# A minibinder against the acetyltransferase YafP

A helical tryptophan stood out in the binding site of YafP, a putative N-acetyltransferase from Roseobacteraceae. Its broad ring lay against the C-terminal tail of a 63-residue minibinder. Every structure and every effect on binding described here came from computation, not from experiment.

Target sequence: MAAGAENAYRYDWAEAADAPALGQVMYAAIHSDPSPYSAAQRQAWLATPPDGSGWRAKLAAQHVAVARSGQAPIGMMTLDDTGYLDLAFIHPDFQGQGHLRHLWAMISEKARTLGCRDITTHASLSAQAPFTALGFKLIRHEEVEKDGQFLKRAEMRFVL

Starting binder sequence: MDFEEAFEEALRQAGGRFGPFSPAEARRIIRRLRKYFKSQGREYTREEAVEILIDMFELLEMS

Predicted structure:
């Protein structure tokens, strides 16, 4: 139970100290292969692992559900008080193992407690199939320009 | 700290706009920062608030 559970998976809410490791998870996920985005698009999306004051503020201002392998954060999903799902990333080495569903259970319960009627997000090309599997519906396809790159994404919505 | 003054200063330092953010995206970011500052239980200098604003607008809203 205690000492032998270092590589057990856990799901809990973030603490301030998690911010650098979560930035590394986001960076790793965005820059992993295979990807529907080019290397230049991924660079424009996120050039370096975030770890500055804005990153810490972004996390502190939201409900941040964390997946952990032992003590190490390996995934996150975030929700603000209005029902906007801001971030959803699983470290590439841990994808396809059900972590996203565990984080979704925490986030959807939080949204219900907050009184949200729905949850909306802007899903990358990579995230659209996972969000569809969770029960999100496509609202619209769109494209955003950043640093001379054009990145396709979709607005998606889950009705609580 | 005066949040509106910090926001206007951050906008000036960013060259008059915060990159490619739509109005809805910008409103969400600003709302989160107001919540963050209120929740911290301390006063921030204008310089600290401006830095946080600029850094926050570097992150694209895409999951």
């Amino acid at each position: 139970m205690a000492a032998g559970a270092e590589n057990a998976y856990r799901y809990d809410w973030a603490e301030a100290a998690d911010a650098p490791a979560l930035g590394q998870v986001m960076y790793a996920a965005i820059h992993s292969d295979p990807s529907p985005y080019s290397a230049a698009q991924r660079q424009a999306w996120l050039a370096t692992p975030p770890d500055g004051s804005g990153w810490r503020a972004k996390l502190a201002a939201q409900h941040v559900a964390v997946a952990r392998s032992g003590q190490a954060p390996i995934g996150m999903m975030t929700l603000d008080d209005t029902g906007y799902l801001d971030l959803a990333f699983i470290h590439p080495d841990f994808q396809g193992q059900g972590h996203l569903r565990h984080l979704w259970a925490m986030i959807s319960e939080k949204a219900r407690t907050l009184g949200c009627r729905d949850i909306t997000t802007h899903a990358s090309l990579s995230a659209q199939a996972p969000f569809t599997a969770l029960g999100f519906k496509l609202i619209r396809h769109e494209e955003v320009e950043k640093d001379g790159q054009f990145l396709k994404r979709a607005e998606m919505r889950f009705v609580l | 700290m005066d949040f509106e003054e910090a926001f206007e200063e951050a906008l000036r330092q960013a060259g008059g706009r915060f990159g490619p953010f739509s109005p809805a995206e910008a409103r969400r970011i600003i709302r989160r920062l107001r919540k963050y500052f209120k929740s911290q239980g301390r006063e921030y200098t204008r310089e600290e608030a401006v830095e946080i604003l600029i850094d926050m607008f570097e992150l694209l809203e895409m999951s």

That tryptophan, target W45, met binder L60 and M62, while the binder's terminal S63 reached in among target L87, A88, H122 and F131. Binder helix 3 lay along target S53 to K58, and helix 2 faced a patch that included target D80, Y84 and D86. Each variant was made from the incumbent, the best design at that point, and compared with it.

## Helix 3 and the adjoining tail

Variant 1 logged D to Y at position 55. Predicted affinity for the target worsened sharply. Binder D55, in helix 3, had hydrogen bonded to the backbone of target S53 and G54, near the start of a helix, where short oxygen-bearing side chains often fit well. The tyrosine variant could not be placed reliably, perhaps because a large ring had no room so close to the backbone.

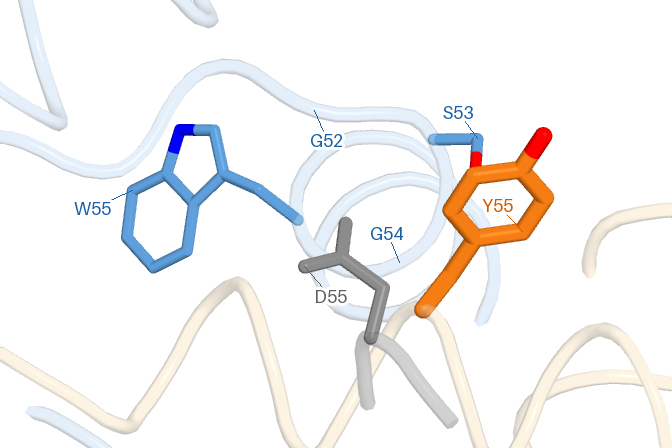
D to Y at position 55, overlaid on the earlier pose, with the old side chain gray, the new one orange, and target G52, S53, G54 and W55 blue. Here and below, any dashes link polar atoms that lie close in one sampled model; the text counts only contacts that most of the models share.

Variant 2 combined I to S at position 52, D to L at position 55, L to F at position 59 and L to I at position 60. With the incumbent as the baseline, the set greatly lowered predicted affinity. The original residues had touched target S53, G54, W55, K58, W45 and V144. No dependable complex emerged, and this variant alone could not apportion the loss.

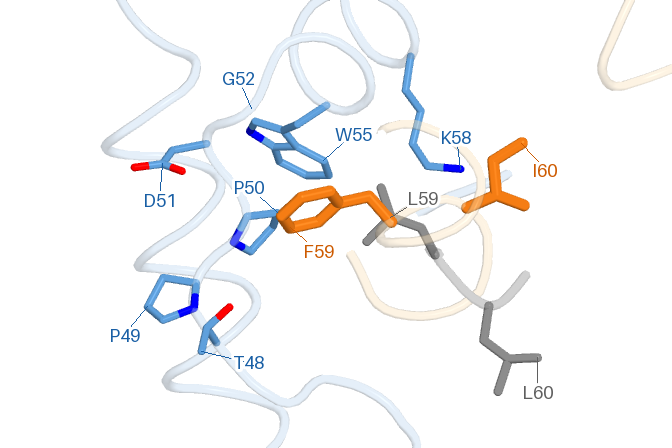
L to F at position 59 and L to I at position 60, overlaid on the earlier pose near target P49, P50, W55 and K58.

With L to I at position 60 alone, in variant 3, modelled binding weakened severely. The binder's leucine had rested against target W45 and V144, whereas the isoleucine variant found no convincing placement. The two side chains share size and hydrophobicity, so the likely difficulty was shape: isoleucine branches at the beta carbon, right beside the backbone.

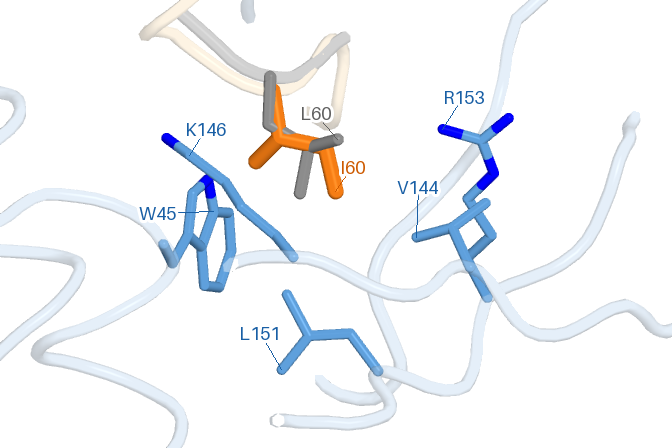
L to I at position 60, with target W45, V144, K146 and L151.

Variant 4 logged E to L at position 61, and expected affinity fell steeply. Binder E61 had lain against target Y84, with its backbone hydrogen bonded to R153 and its charge close to that of D86. Leucine removed that possible repulsion, yet the binding mode became uncertain. These polar surroundings may have suited a polar side chain better.

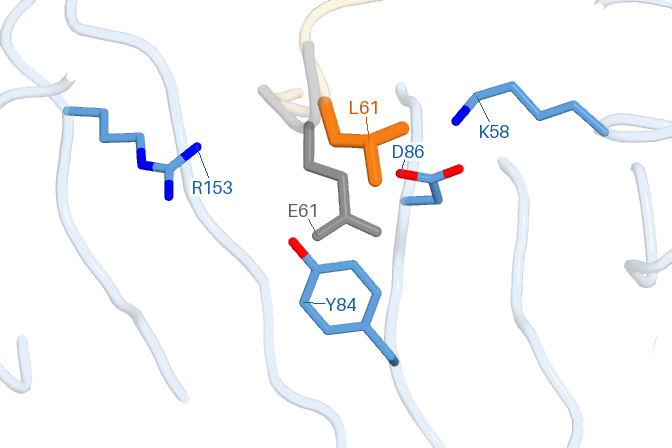
E to L at position 61, with target K58, Y84, D86 and R153.

Against the incumbent, D to N at position 55 greatly lowered the predicted affinity of variant 5. Asparagine kept roughly the shape that had met the backbone of target S53 and G54, but lost the charge and exchanged an acceptor for a donor. That may have spoiled the hydrogen bonding, though there was no trustworthy structure to confirm it.

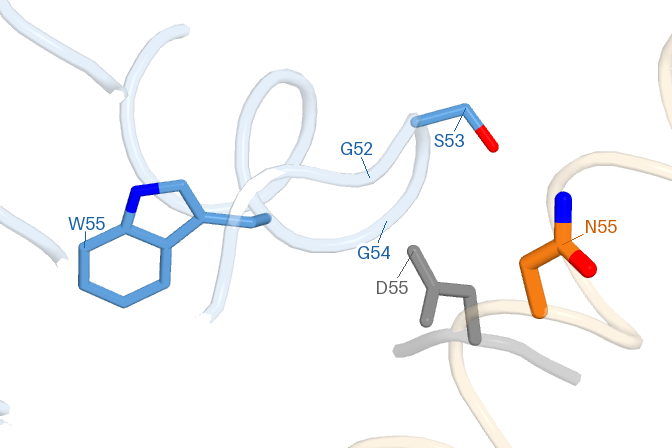
D to N at position 55, overlaid on the earlier pose beside target G52 through W55.

## Helix 2 against target Y84

With R to K at position 28, in variant 6, computed binding weakened drastically. Binder R28 had leaned on target Y84. Lysine preserved the positive charge but left the docking unresolved, suggesting that arginine's reach or flat guanidinium group mattered beside the ring.

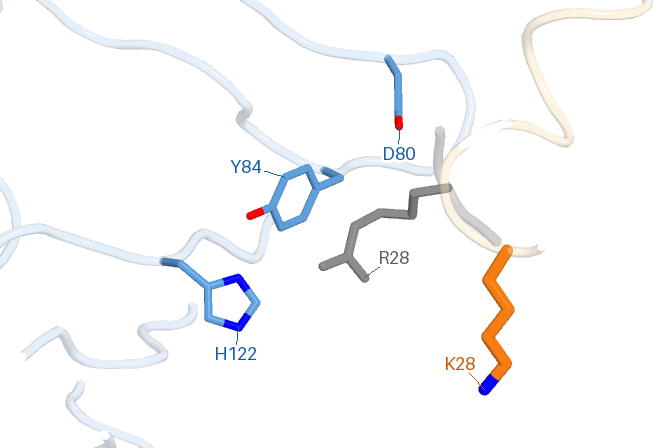
R to K at position 28, overlaid on the earlier pose near target D80, Y84 and H122.

Variant 7 logged R to L at position 28. Predicted affinity was far worse, and no reliable arrangement replaced the contact with target Y84. Apparently hydrophobicity alone could no more stand in for arginine than charge alone could.

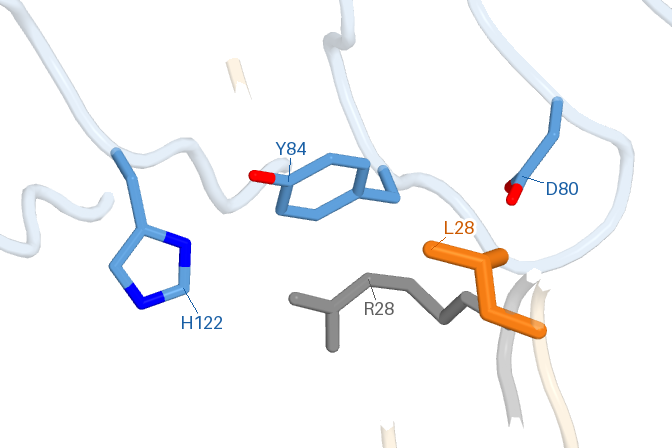
R to L at position 28, with target D80, Y84 and H122.

## The tail, from target W45 to the terminal pocket

Relative to the incumbent, S to G at position 63 lowered expected affinity in variant 8. The binder's serine had nestled against target L87, A88 and F131 and hydrogen bonded to T121. Glycine made backbone hydrogen bonds with target H122 and S124 but gave up those other contacts, and binder M56 parted from target A57. The backbone seemed able to locate the terminus, while a side chain helped fill the pocket.

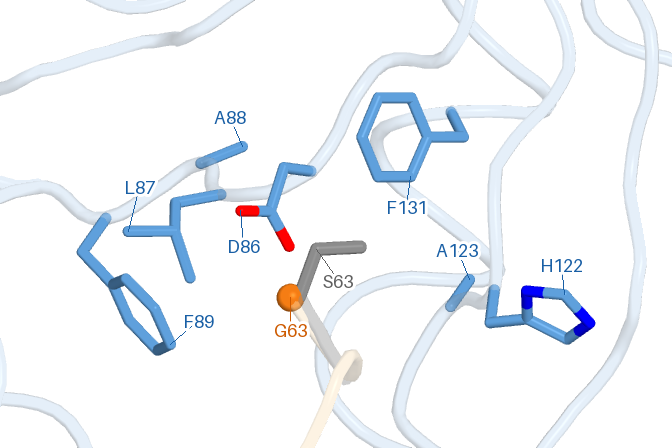
S to G at position 63, with target L87, A88, H122 and F131.

Variant 9 carried R to Y at position 28, M to S at position 56, L to Q at position 59 and M to H at position 62. With these, predicted binding weakened greatly. The replaced residues had covered target Y84, A57, K58, W55, W45 and L151, among others. Losing hydrophobic surface was a plausible cause, but the complex was too uncertain to interpret and no substitution was isolated.

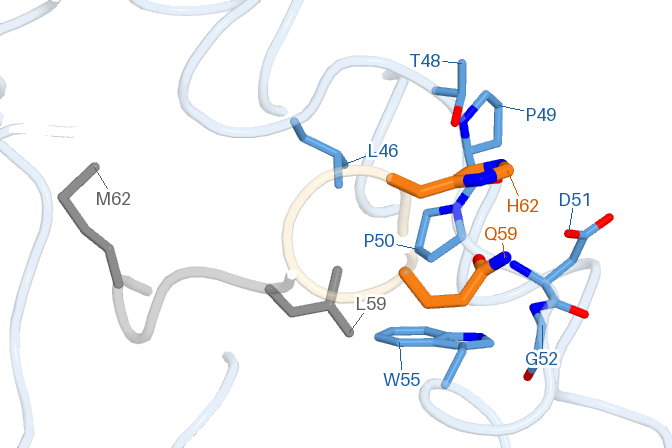
M to H at position 62 and L to Q at position 59, overlaid on the earlier pose near target L46, P49, P50 and W55.

Variant 10 logged L to P at position 60. Predicted affinity improved greatly, and this design replaced the starting one as the incumbent. Proline kept the contact with target W45 and touched K146 in place of V144. Elsewhere, binder R17 gained a backbone hydrogen bond with target D147, binder F18 met target K146, and binder R32 met target A61. Binder S63 lost its contacts with target L87 and T121 and its side-chain bond to the H122 backbone. Proline restricts backbone rotation, so it may have held the tail in a favorable bend.

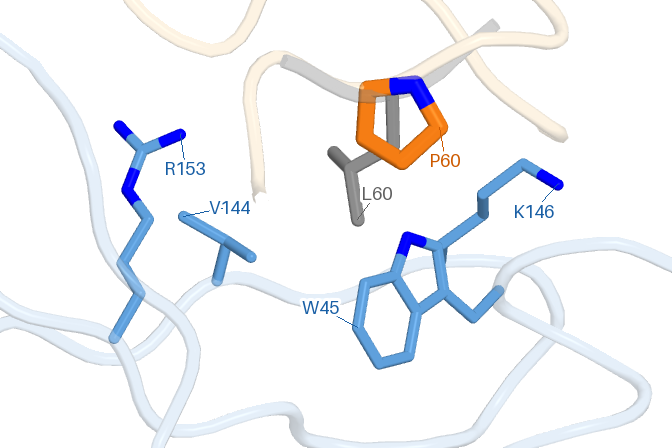
L to P at position 60, with target W45, V144, K146 and R153.

From this new baseline, P to V at position 60 sharply lowered computed affinity in variant 11. The proline's fit against target W45 and K146 gave way to an ill-defined complex. Valine, like isoleucine, is beta-branched, which strengthened the inference that this shape was unwelcome here.

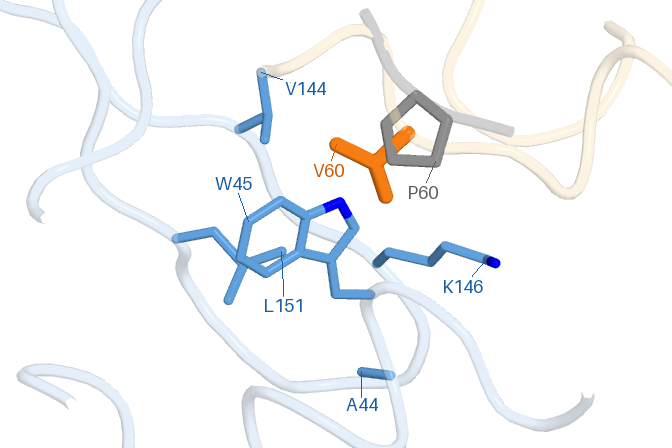
P to V at position 60, with target A44, W45, V144 and K146.

With I to E at position 52, D to G at position 55, E to F at position 58 and E to M at position 61, modelled binding became far weaker in variant 12. In the incumbent, binder I52 had touched target S53, and binder D55 had bonded to the backbone of target S53 through W55. Binder E58 had formed a salt bridge with target K146, and binder E61 a hydrogen bond with target Y84. Removing these carboxylates together may explain the loss, although no credible placement was available to check.

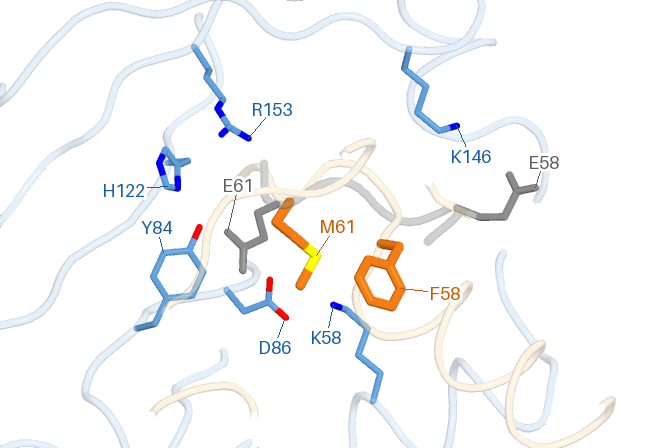
E to M at position 61 and E to F at position 58, with target Y84, D86, K146 and R153.

Variant 13 logged R to D at position 17, R to K at position 31, L to R at position 59 and S to K at position 63. Expected affinity worsened greatly. Binder D17 lost the backbone bond to target D147, K31 still touched target T82, and R59 left target W55 and K58 for L46. Binder K63 lay along target L85 through F89 and made new hydrogen bonds, while binder D55 lost its bond to target S53. Burying a charge or giving up the leucine's packing could each have been costly.

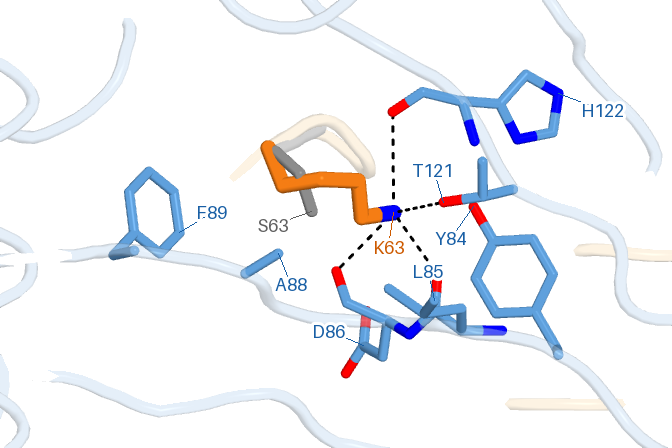
S to K at position 63, with target L85, D86, A88, F89, T121 and H122.

Compared with the incumbent, S to Y at position 63 greatly lowered predicted affinity in variant 14. Tyrosine kept the backbone bonds with target H122 and S124 and added packing against L87, F89, A123 and A127. However, serine's hydrogen bonds to the backbone of target D86 and A88 disappeared, as did the bond between binder R17 and target D147. The ring may have been too bulky to sit there without strain, despite touching more of the pocket.

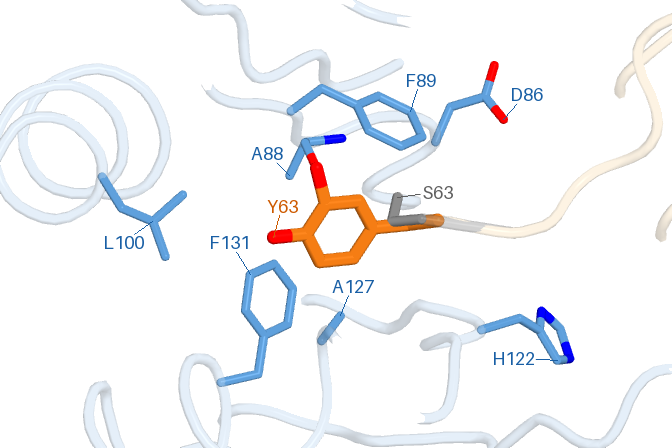
S to Y at position 63, with target A88, F89, H122, A127 and F131.

Variant 15 brought together F to Q at position 18, Y to W at position 36, P to I at position 60 and S to T at position 63. With these, computed binding weakened severely. The old residues had met target K146, A57, A60, W45 and the terminal pocket, and the new design could not be positioned with confidence. Isoleucine at position 60 was a suspect, given variant 3, but was not isolated here.

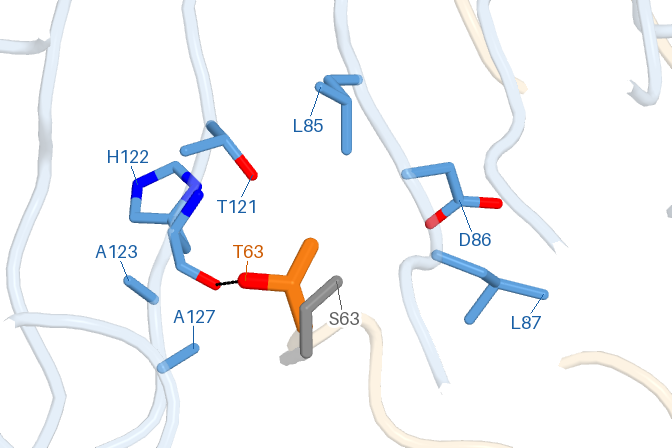
S to T at position 63, with target D86, L87, T121 and H122.

## The loop near target V144, the helices and the tail

Variant 16 logged F to I at position 21. Predicted affinity improved, making this the incumbent. Binder F21, in a loop, had touched target V144, whereas isoleucine made no persistent contact. Binder S63 also lost its backbone-to-backbone bond with target S124. The contacts did not explain the gain.

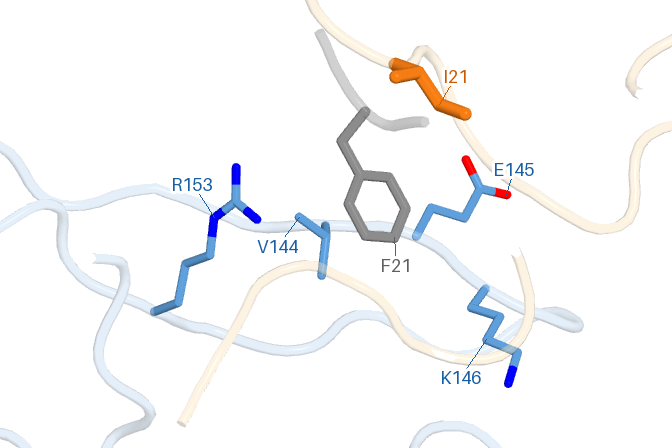
F to I at position 21, with target V144, E145, K146 and R153.

Variant 17 combined a reversal, I to F at position 21, with R to Y at position 32, M to I at position 62 and S to A at position 63. Against the incumbent, the set raised predicted affinity and was carried forward. Binder Y32 gave up arginine's salt bridges with target D80 and D86, but packed against and hydrogen bonded to D80, and no longer put a positive charge near target K58. Binder I62 stayed on target W45, S124 and L151, trading Y37 and R153 for V144. Binder A63 sat against target L87 and F131 instead of A88 and F89, and regained the backbone pairing with S124.

The restored F21 made no lasting contact, and binder R17, F18 and G19 lost their earlier interactions with target D147, K146 and E145, respectively. Less repulsion or a snugger tail may have helped, but no single substitution could be credited.

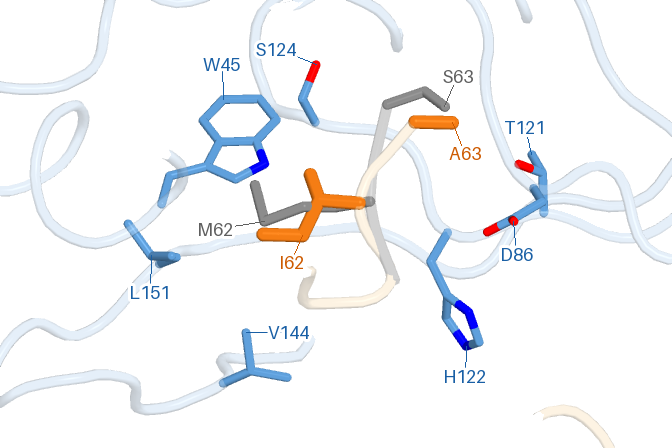
S to A at position 63 and M to I at position 62, with target W45, H122, S124, V144 and L151.

With D to S at position 55, in variant 18, predicted binding held about steady, and the incumbent was retained. Aspartate had touched target G52 and G54 and bonded to the backbone of S53, G54 and W55, while serine kept only the bond to G54. A small hydroxyl-bearing side chain apparently sufficed without a charge. Asparagine had been tried in the starting design, so its different result could reflect either chemistry or background.

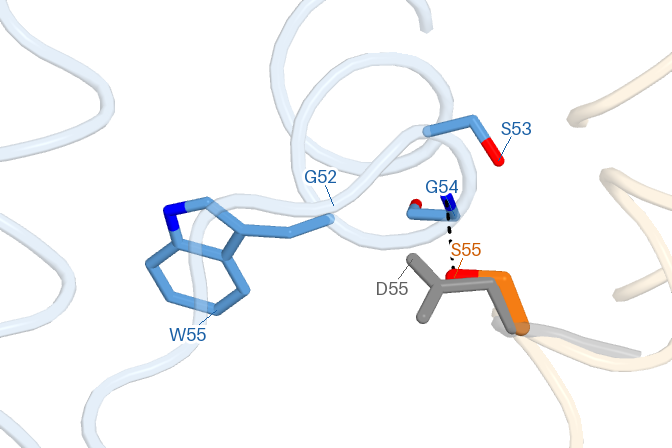
D to S at position 55, with target G52, S53, G54 and W55.

## The whole interface

The best design was variant 17, with a confidently modelled interface and far better predicted binding than the start. It carried R to Y at position 32, L to P at position 60, M to I at position 62 and S to A at position 63.

Final binder sequence: MDFEEAFEEALRQAGGRFGPFSPAEARRIIRYLRKYFKSQGREYTREEAVEILIDMFELPEIA

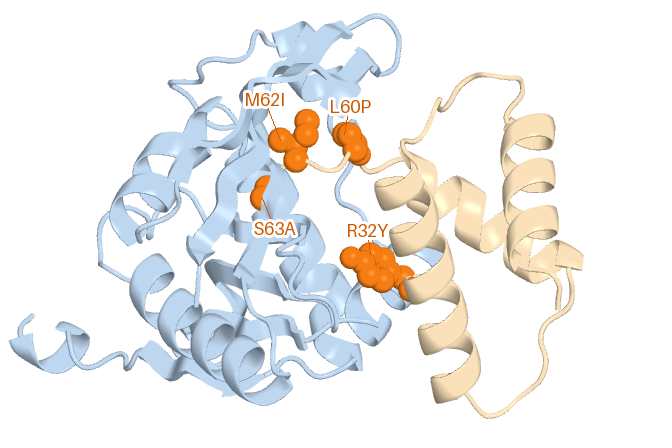
The final complex, with the target pale blue, the binder pale orange and the side chains that differ from the start as orange spheres.

The predictions favored a binder whose tail lay across target W45 and paired its terminal backbone with target H122 and S124. Proline at position 60 gave the largest isolated gain. Around it, the favored tail had leucine at 59 against target W55 and K58, glutamate at 61 against target Y84, a hydrophobic residue at 62, and a small serine or alanine at 63.

On the binder's helices, the predictions favored arginine at 28 beside target Y84, and aspartate at 55 against the target backbone, with serine tolerated there in the best design. Tyrosine at 32, isoleucine at 62 and alanine at 63 were supported only as a group. The choices to avoid, by these predictions, were beta-branched residues at 60, glycine or a bulky side chain at 63, leucine at 61, lysine or leucine at 28, and tyrosine or asparagine at 55.